# An Antibody Fv at the Surface of Glutathione Peroxidase

The starting design was an antibody Fv seated on a patch of glutathione peroxidase formed mostly by loops.

Target: MKSLALAFALCLGAAPALAESAYDFSFEKLEGGELPLAAYKGKVLVVVNTASFCGFTDQYKGMVKLWDAYKDKGVIVIGVPSDDFDQEPGSNAEIKEFCELTYGVDFPMAGKTHVIGKDAHPFYKWAATSFGEDQVPSWNFHKYLIGQDGQIVDSYSAFTGPTGLSGAIDKLLAAPKS

Starting design: VH: QVQLQESGPGLVKPSETLSLTCTVSGFSLKNNNLHWVRQAPGKGLEWLGVIEGLPLTIYNTPFTSRLTISVDTSKNQFSLKLSSVTAADTAVYYCARLGSSGREHWGQGTLVTVSS VL: EIVLTQSPDFQSVTPKEKVTITCRASQSIVFALHWYQQKPDQSPKLLIKHAKTLVSGIPSRFSGSGSGTDFTLTINSLEAEDAATYYCQQRFGGPATFGQGTKLEIK

The predicted pose of the binder on its target:
Amino acid sequence: MKSLALAFALCLGAAPALAESAYDFSFEKLEGGELPLAAYKGKVLVVVNTASFCGFTDQYKGMVKLWDAYKDKGVIVIGVPSDDFDQEPGSNAEIKEFCELTYGVDFPMAGKTHVIGKDAHPFYKWAATSFGEDQVPSWNFHKYLIGQDGQIVDSYSAFTGPTGLSGAIDKLLAAPKS
Amino acid sequence: QVQLQESGPGLVKPSETLSLTCTVSGFSLKNNNLHWVRQAPGKGLEWLGVIEGLPLTIYNTPFTSRLTISVDTSKNQFSLKLSSVTAADTAVYYCARLGSSGREHWGQGTLVTVSS
Amino acid sequence: EIVLTQSPDFQSVTPKEKVTITCRASQSIVFALHWYQQKPDQSPKLLIKHAKTLVSGIPSRFSGSGSGTDFTLTINSLEAEDAATYYCQQRFGGPATFGQGTKLEIK
């Protein structure tokens, strides 16, 4: 009776660490409960920090247009209200009412969130370290464009309206998925 | 400790440009709403404009052709220029940080007189 | 352009009276309305933010109410130190504006 099992105690190289992606993060919903980005895995994301009392707040109209044009094409528009630029004083209930009644918002909205600094939400800390500290939100209506692999492709300041992202989105939708 | 301090000439001739600087300390100009407000003698408060983020400016409508607000982040300063002044531009000028969080601070104000 | 109209322009008041000052906006500003007090030769002082939120350090005799277009500042038991000019201000997102002011004097 001879059994030759050479037990390889392989320290197999560590399994590749899963690179963080946008889909690894979760926000609180504006109306309460979780908004896990994992639910949108494989989709293009447009993540926009917002405010109700800002000179750029009419950009909600452009976000609705973008959402309506792309929601059935694998693109998710997400609004992230923030008072970090001192123009979003309302509660989540007040923000919800404002967005719905004034602009007819029906795309996903987070609850009020920190987007810059020490207290920034983990998504925004990840964006700063993975895409660039110089690409963090500089004001309300900063946009992150995230490809189908969950990685940030580009960012846009408040000076680029939401529909101005259509060309970059179309390019992502036309490209072979890696 | 947060402070704002207006500085500039107290006397400006008609048709010239009024130029003021607000020097801030205790906070960064980034991520703040930085306003200019004036008050003519015996009159009410008049909002002139704001600089938000970098470099969005919003001006009170009558001033859009004459008013420029700018920042110098390296000096922690923001500035007001009002061109083609008349006696109607004589006022106390305030700089202020105004916002929803209650982080409001006002300068002490500086009188600018427009006179020959 | 959002115009704010205050009422009254002037009021002479007795200590311990309840004082009401109104501010009407020419269009809805939701709750983006602030109340300031200004005494002679002083910078304006914020009393009430966002229509009804009392600022820390302001006496509880001050209160604010309203939303949309109609707003009210109330002083529930006037004190001599409350003699001042009061301004409403909107910061709805476009150009900000002040009301014309309401001067309160002590009888």

All structures and effects described here were computed, not measured by experiment. Binder residues carry the prefix H: (heavy chain) or L: (light chain), and target residues have none. Numbering runs sequentially along each chain.

The light chain gathered L:V30, L:F31, L:A32 and L:F92 around F53. The heavy chain's first two binding loops, CDR-H1 and CDR-H2, met aromatic F56, F85, W139 and F159 and hydrogen-bonded to Q87, while CDR-H3 faced acidic D83 and D86.

## The aromatic patches

The first variant carried H:N32M, replacing an asparagine that only grazed W139. With methionine in place, predicted binding stayed about level, and the starting design was retained. Methionine also only grazed W139, suggesting that this side chain contributed little directly.

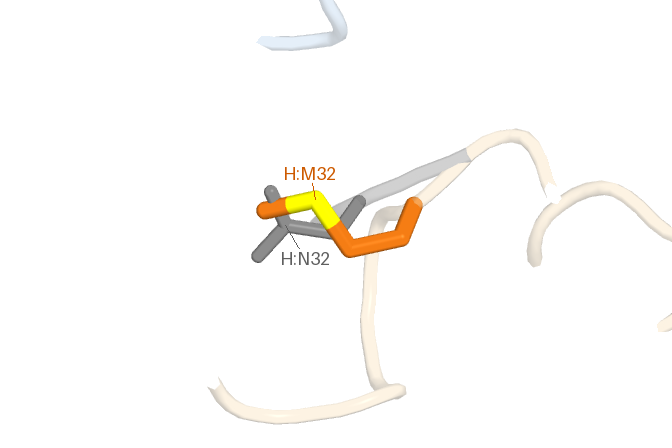
H:N32M is shown with the old side chain in gray and the new in orange; target residues, blue in other close-ups, are too distant to be drawn. These views use one predicted model apiece and draw its polar contacts as dashes; some don't hold up in repeat predictions, and the text doesn't count them.

L:H50W replaced a histidine resting against P89. Predicted binding improved, and the substitution was carried forward. Tryptophan kept P89 and also reached F53, so its larger ring system probably buried more nonpolar surface by spanning the two.

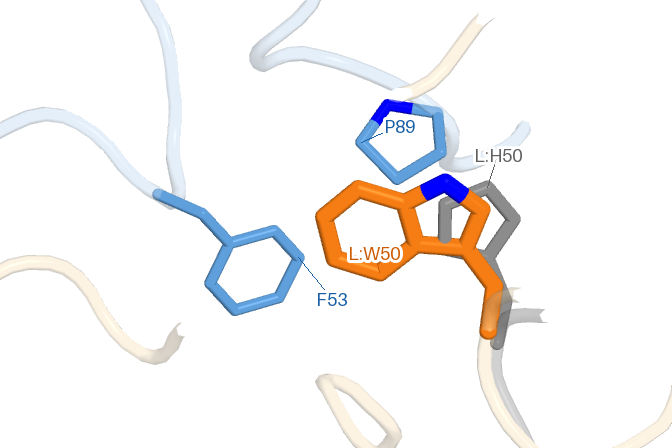
L:H50W is shown with target F53 and P89.

H:P55L changed a CDR-H2 proline that touched F159. Against the best design so far, this variant won on predicted affinity and took its place. Leucine contacted both W139 and F159, its longer, flexible hydrocarbon side chain apparently suiting these aromatic surfaces.

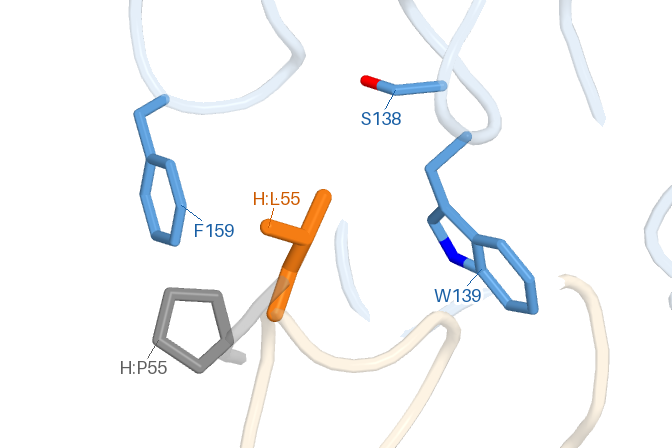
H:P55L is shown with target S138, W139 and F159.

The next variant combined H:N33I and L:F31S. The asparagine had hydrogen-bonded to Q87 and the F85 backbone and touched W139, while the phenylalanine had lain against F53, P89 and E94. Together the substitutions produced a loss in predicted binding and were dropped. Isoleucine touched D86, Q87 and W139 without hydrogen bonds, and serine made no lasting contact. Either loss could have been responsible.

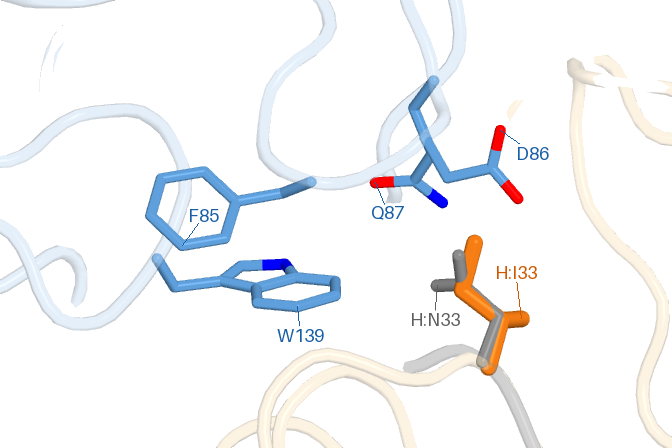
H:N33I is shown with target F85, D86, Q87 and W139.

## CDR-H3 and the acidic loop

H:S100Y replaced a serine that hydrogen-bonded to D83 and D86 and touched P89. The variant was predicted to be a far worse binder and was discarded. Tyrosine retained only a hydrogen bond from its backbone to D86, and neighboring H:S101 lost its side-chain bond to that aspartate. The ring was probably too bulky for this close polar network.

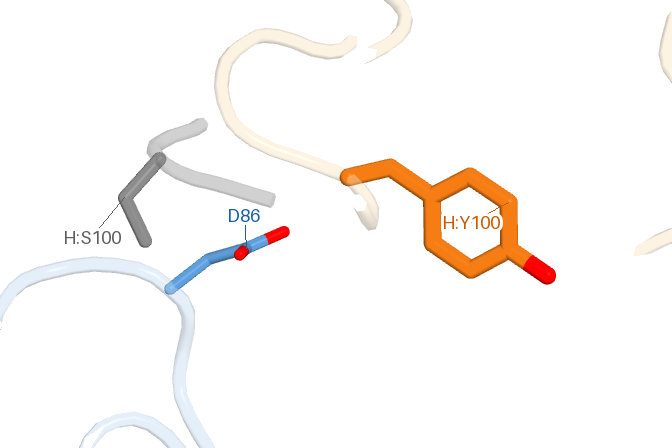
H:S100Y is shown with target D86, the old binder superimposed on the new pose.

H:S101H altered the adjacent serine, which bonded to D86 through both backbone and side chain. The modelled hold on the target was neither firmer nor looser, so serine stayed. Histidine preserved those bonds and lay against D86, but the salt bridge from H:R103 to D86 disappeared, perhaps offsetting the added contact.

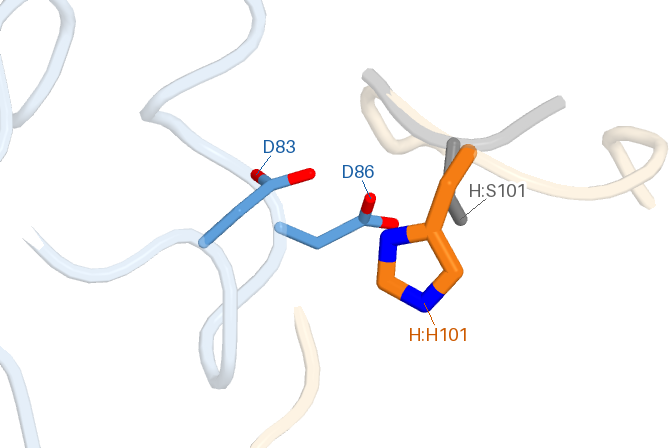
H:S101H is shown with target D83 and D86.

H:S101R changed the same serine, accompanied by H:L56F at a leucine touching target G55 and F56. With both in place, computed binding remained roughly level, and neither was kept. Phenylalanine had the same partners as leucine. Arginine formed a salt bridge with D86 and bonded to the D84 backbone, while H:E52 and H:S100 lost hydrogen bonds. Gains and losses may have balanced.

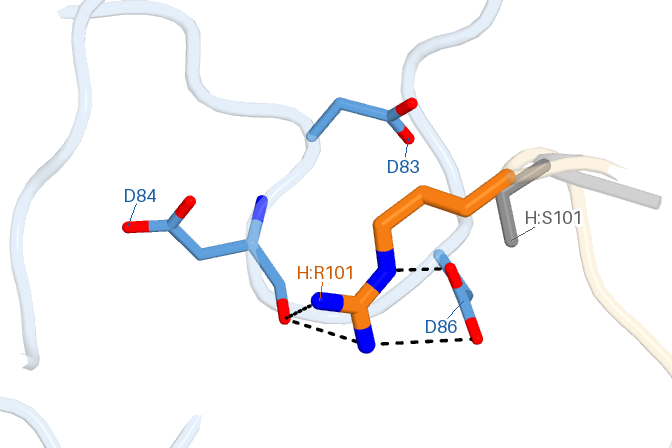
H:S101R is shown with target D83, D84 and D86.

## The surfaces around W139 and F53

H:E52N was paired with L:F31Q. The glutamate had bonded to Q87 and the G55 backbone and touched W139; the phenylalanine had met F53, P89 and E94. Predicted binding weakened greatly, and the pair was rejected. The variant could not be placed reliably on the target, so no new contacts could be read and neither substitution could be singled out.

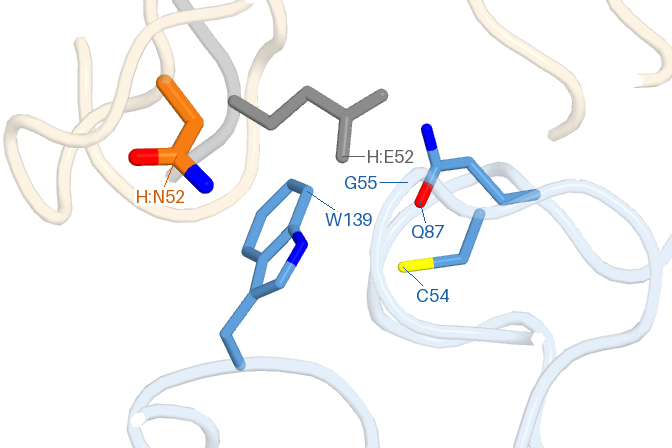
H:E52N is shown with target C54, G55, Q87 and W139, the variant superimposed on the earlier design's pose.

H:N31A and H:N32Q replaced adjacent asparagines, the first touching F85 and the second skimming W139. This variant beat the best design so far on predicted affinity, and both substitutions were carried forward. Alanine contacted F85 and W139, glutamine stayed peripheral, and CDR-H3 lost some hydrogen bonds to D86. A methyl group may fit between the aromatic rings better than an amide, although this pair alone could not assign the credit.

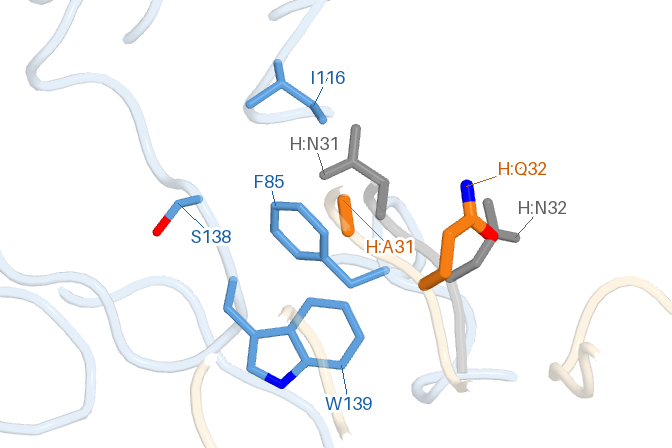
H:N31A and H:N32Q are shown with target F85, I116, S138 and W139.

H:A31F enlarged that alanine beside F85 and W139, while L:F31V shortened the residue then touching F53, G90 and E94. The combination produced a large loss in predicted binding and was set aside. The new H:F31 met F85, I116 and S138 but not W139, and L:V31 retained only F53. Crowding at the first site, lost coverage at the second, or both could explain the result.

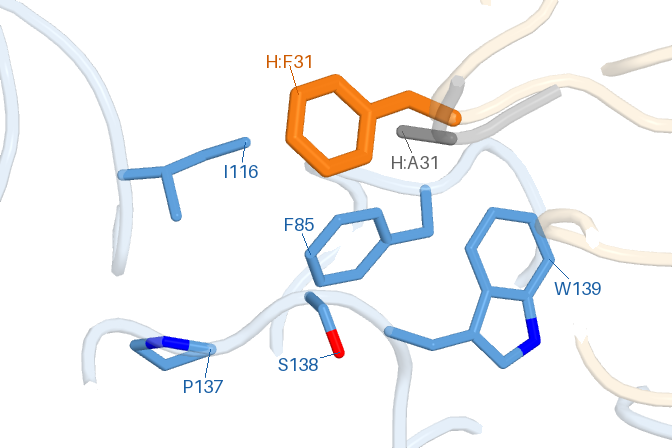
H:A31F is shown with target F85, I116, P137, S138 and W139.

H:I58H changed an isoleucine at the fringe of G55, and L:W50I replaced the tryptophan spanning F53 and P89. This variant was expected to be a worse binder and was not retained. Histidine remained marginal, whereas L:I50 kept P89 but lost F53. That agreed with the earlier benefit of tryptophan, though an effect of H:I58H could not be excluded.

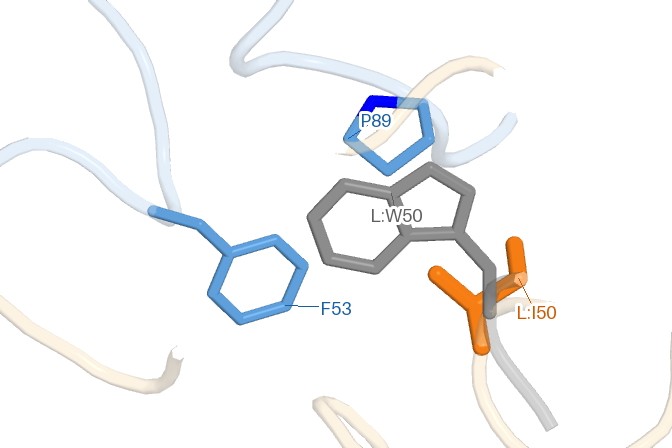
L:W50I is shown with target F53 and P89.

H:N33T came together with H:S101H. The asparagine had bonded to Q87 and the F85 backbone and touched W139, while the serine by now only brushed D86. The modelled hold on the target was firmer, making this the best design so far. Threonine kept only W139, but histidine lay against both aspartates, bonding to D86 and the D83 backbone. Elsewhere, H:L55 exchanged W139 and F159 for S157.

H:S101H had been neutral alone in an earlier design. The gain could therefore reflect threonine, a greater value of histidine once serine had disengaged, or the two together.

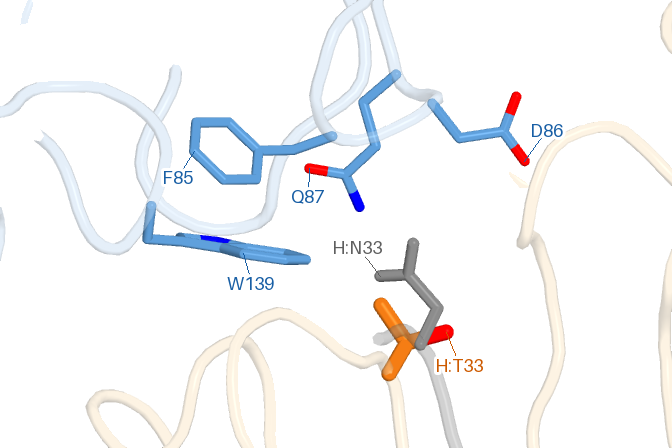
H:N33T is shown with target F85, D86, Q87 and W139.

## CDR-H1 and CDR-L1

H:A31N restored asparagine where alanine touched F85 and W139. Predicted binding fell, so alanine stayed. Asparagine kept F85 and bonded to the S138 backbone but lost W139. By isolating this position, the variant supported a role for alanine in the earlier paired gain.

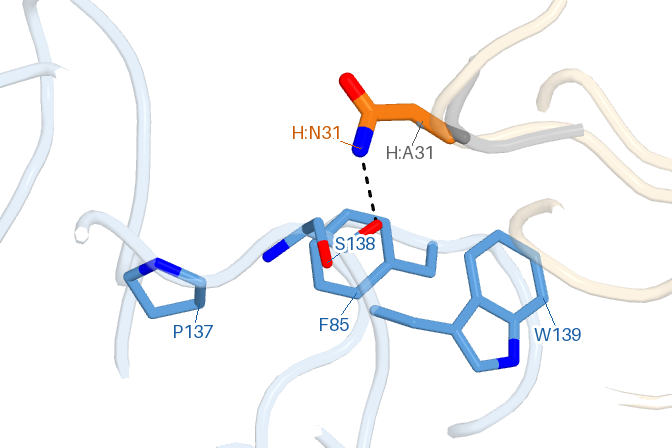
H:A31N is shown with target F85, P137, S138 and W139.

H:A31S added a hydroxyl to the same alanine beside F85 and W139. Computed binding was essentially unchanged, and alanine was again retained. Serine, like asparagine, touched F85, bonded to the S138 backbone and lost W139, so contacts did not explain their different outcomes. Small size may have mattered most, which would also fit the result of the pair containing H:A31F.

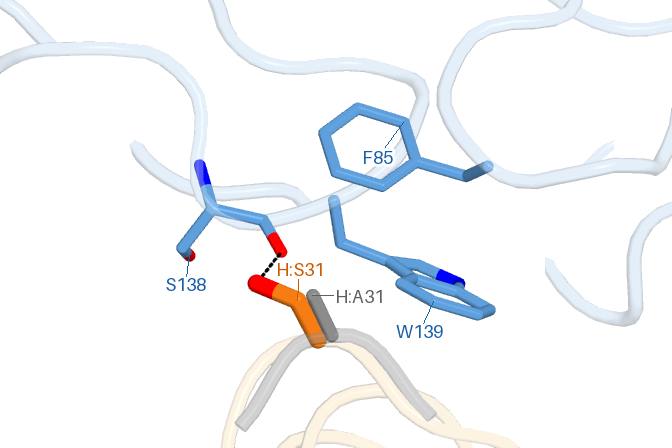
H:A31S is shown with target F85, S138 and W139.

L:F31L replaced the ring lying against F53, P89 and E94. Against the best design so far, the variant lost on predicted affinity and was dropped. Leucine kept F53 and P89 but missed the helical E94. A broad aromatic face probably covered this surface better, consistent with the losses in pairs that placed serine, glutamine or valine here.

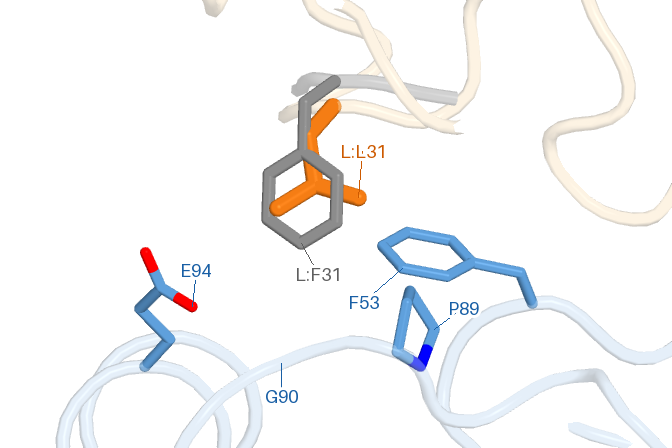
L:F31L is shown with target F53, P89, G90 and E94.

H:T33N reverted the threonine touching W139, and L:I29V trimmed an isoleucine in slight contact with F53. The pair produced a loss in predicted binding and was not kept. Asparagine retained W139 and regained its bond to Q87, while valine stayed at the edge of F53. The contacts offered no explanation, a reminder that an added hydrogen bond need not improve a design.

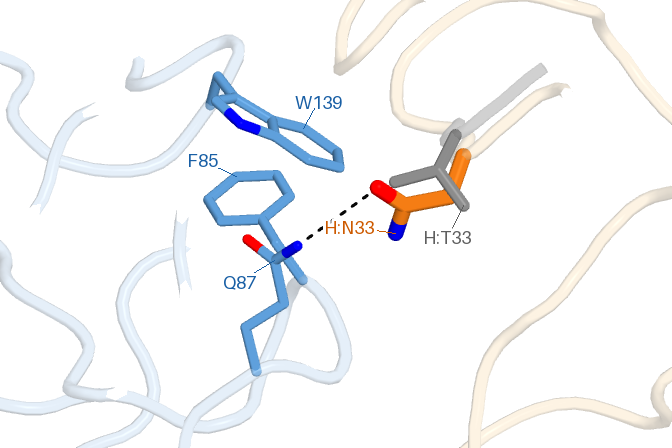
H:T33N is shown with target F85, Q87 and W139.

## The whole interface

The best design overall carried H:N31A, H:N32Q, H:N33T, H:P55L, H:S101H and L:H50W. It was predicted to bind far better than the starting design, with a confidently modelled interface.

Final design: VH: QVQLQESGPGLVKPSETLSLTCTVSGFSLKAQTLHWVRQAPGKGLEWLGVIEGLLLTIYNTPFTSRLTISVDTSKNQFSLKLSSVTAADTAVYYCARLGSHGREHWGQGTLVTVSS VL: EIVLTQSPDFQSVTPKEKVTITCRASQSIVFALHWYQQKPDQSPKLLIKWAKTLVSGIPSRFSGSGSGTDFTLTINSLEAEDAATYYCQQRFGGPATFGQGTKLEIK

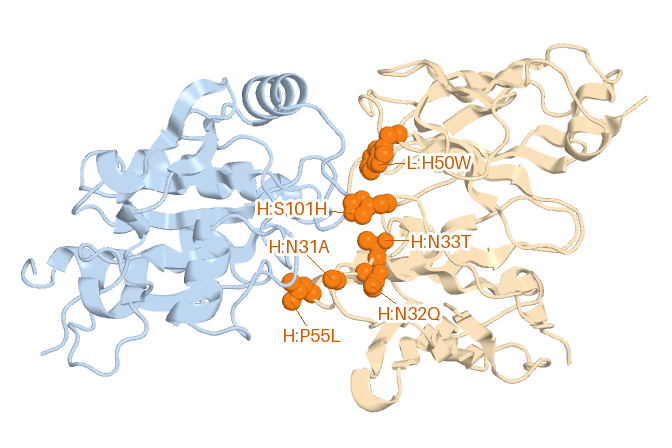
The final complex is shown with the target in pale blue, the binder in pale orange and side chains that differ from the start as orange spheres.

Around F53 and P89, the predictions favored broad aromatic side chains: phenylalanine at L:31 and tryptophan at L:50. Beside F85 and W139 they favored a small residue at H:31, either alanine or serine. Leucine was preferred to proline at H:55, where it finally lay against target F56 and S157. At the acidic loop they favored compact serine at H:100 and tolerated several hydrogen-bond donors at H:101, with histidine there favored in combination with threonine at H:33.

The predictions argued against tyrosine at H:100, larger residues at H:31, and shrinking either of those light-chain rings. They also gave reason to preserve H:E52, which linked G55, Q87 and W139, although it was never changed alone. Overall, they favored covering the target's exposed rings with side chains of suitable size more consistently than adding hydrogen bonds.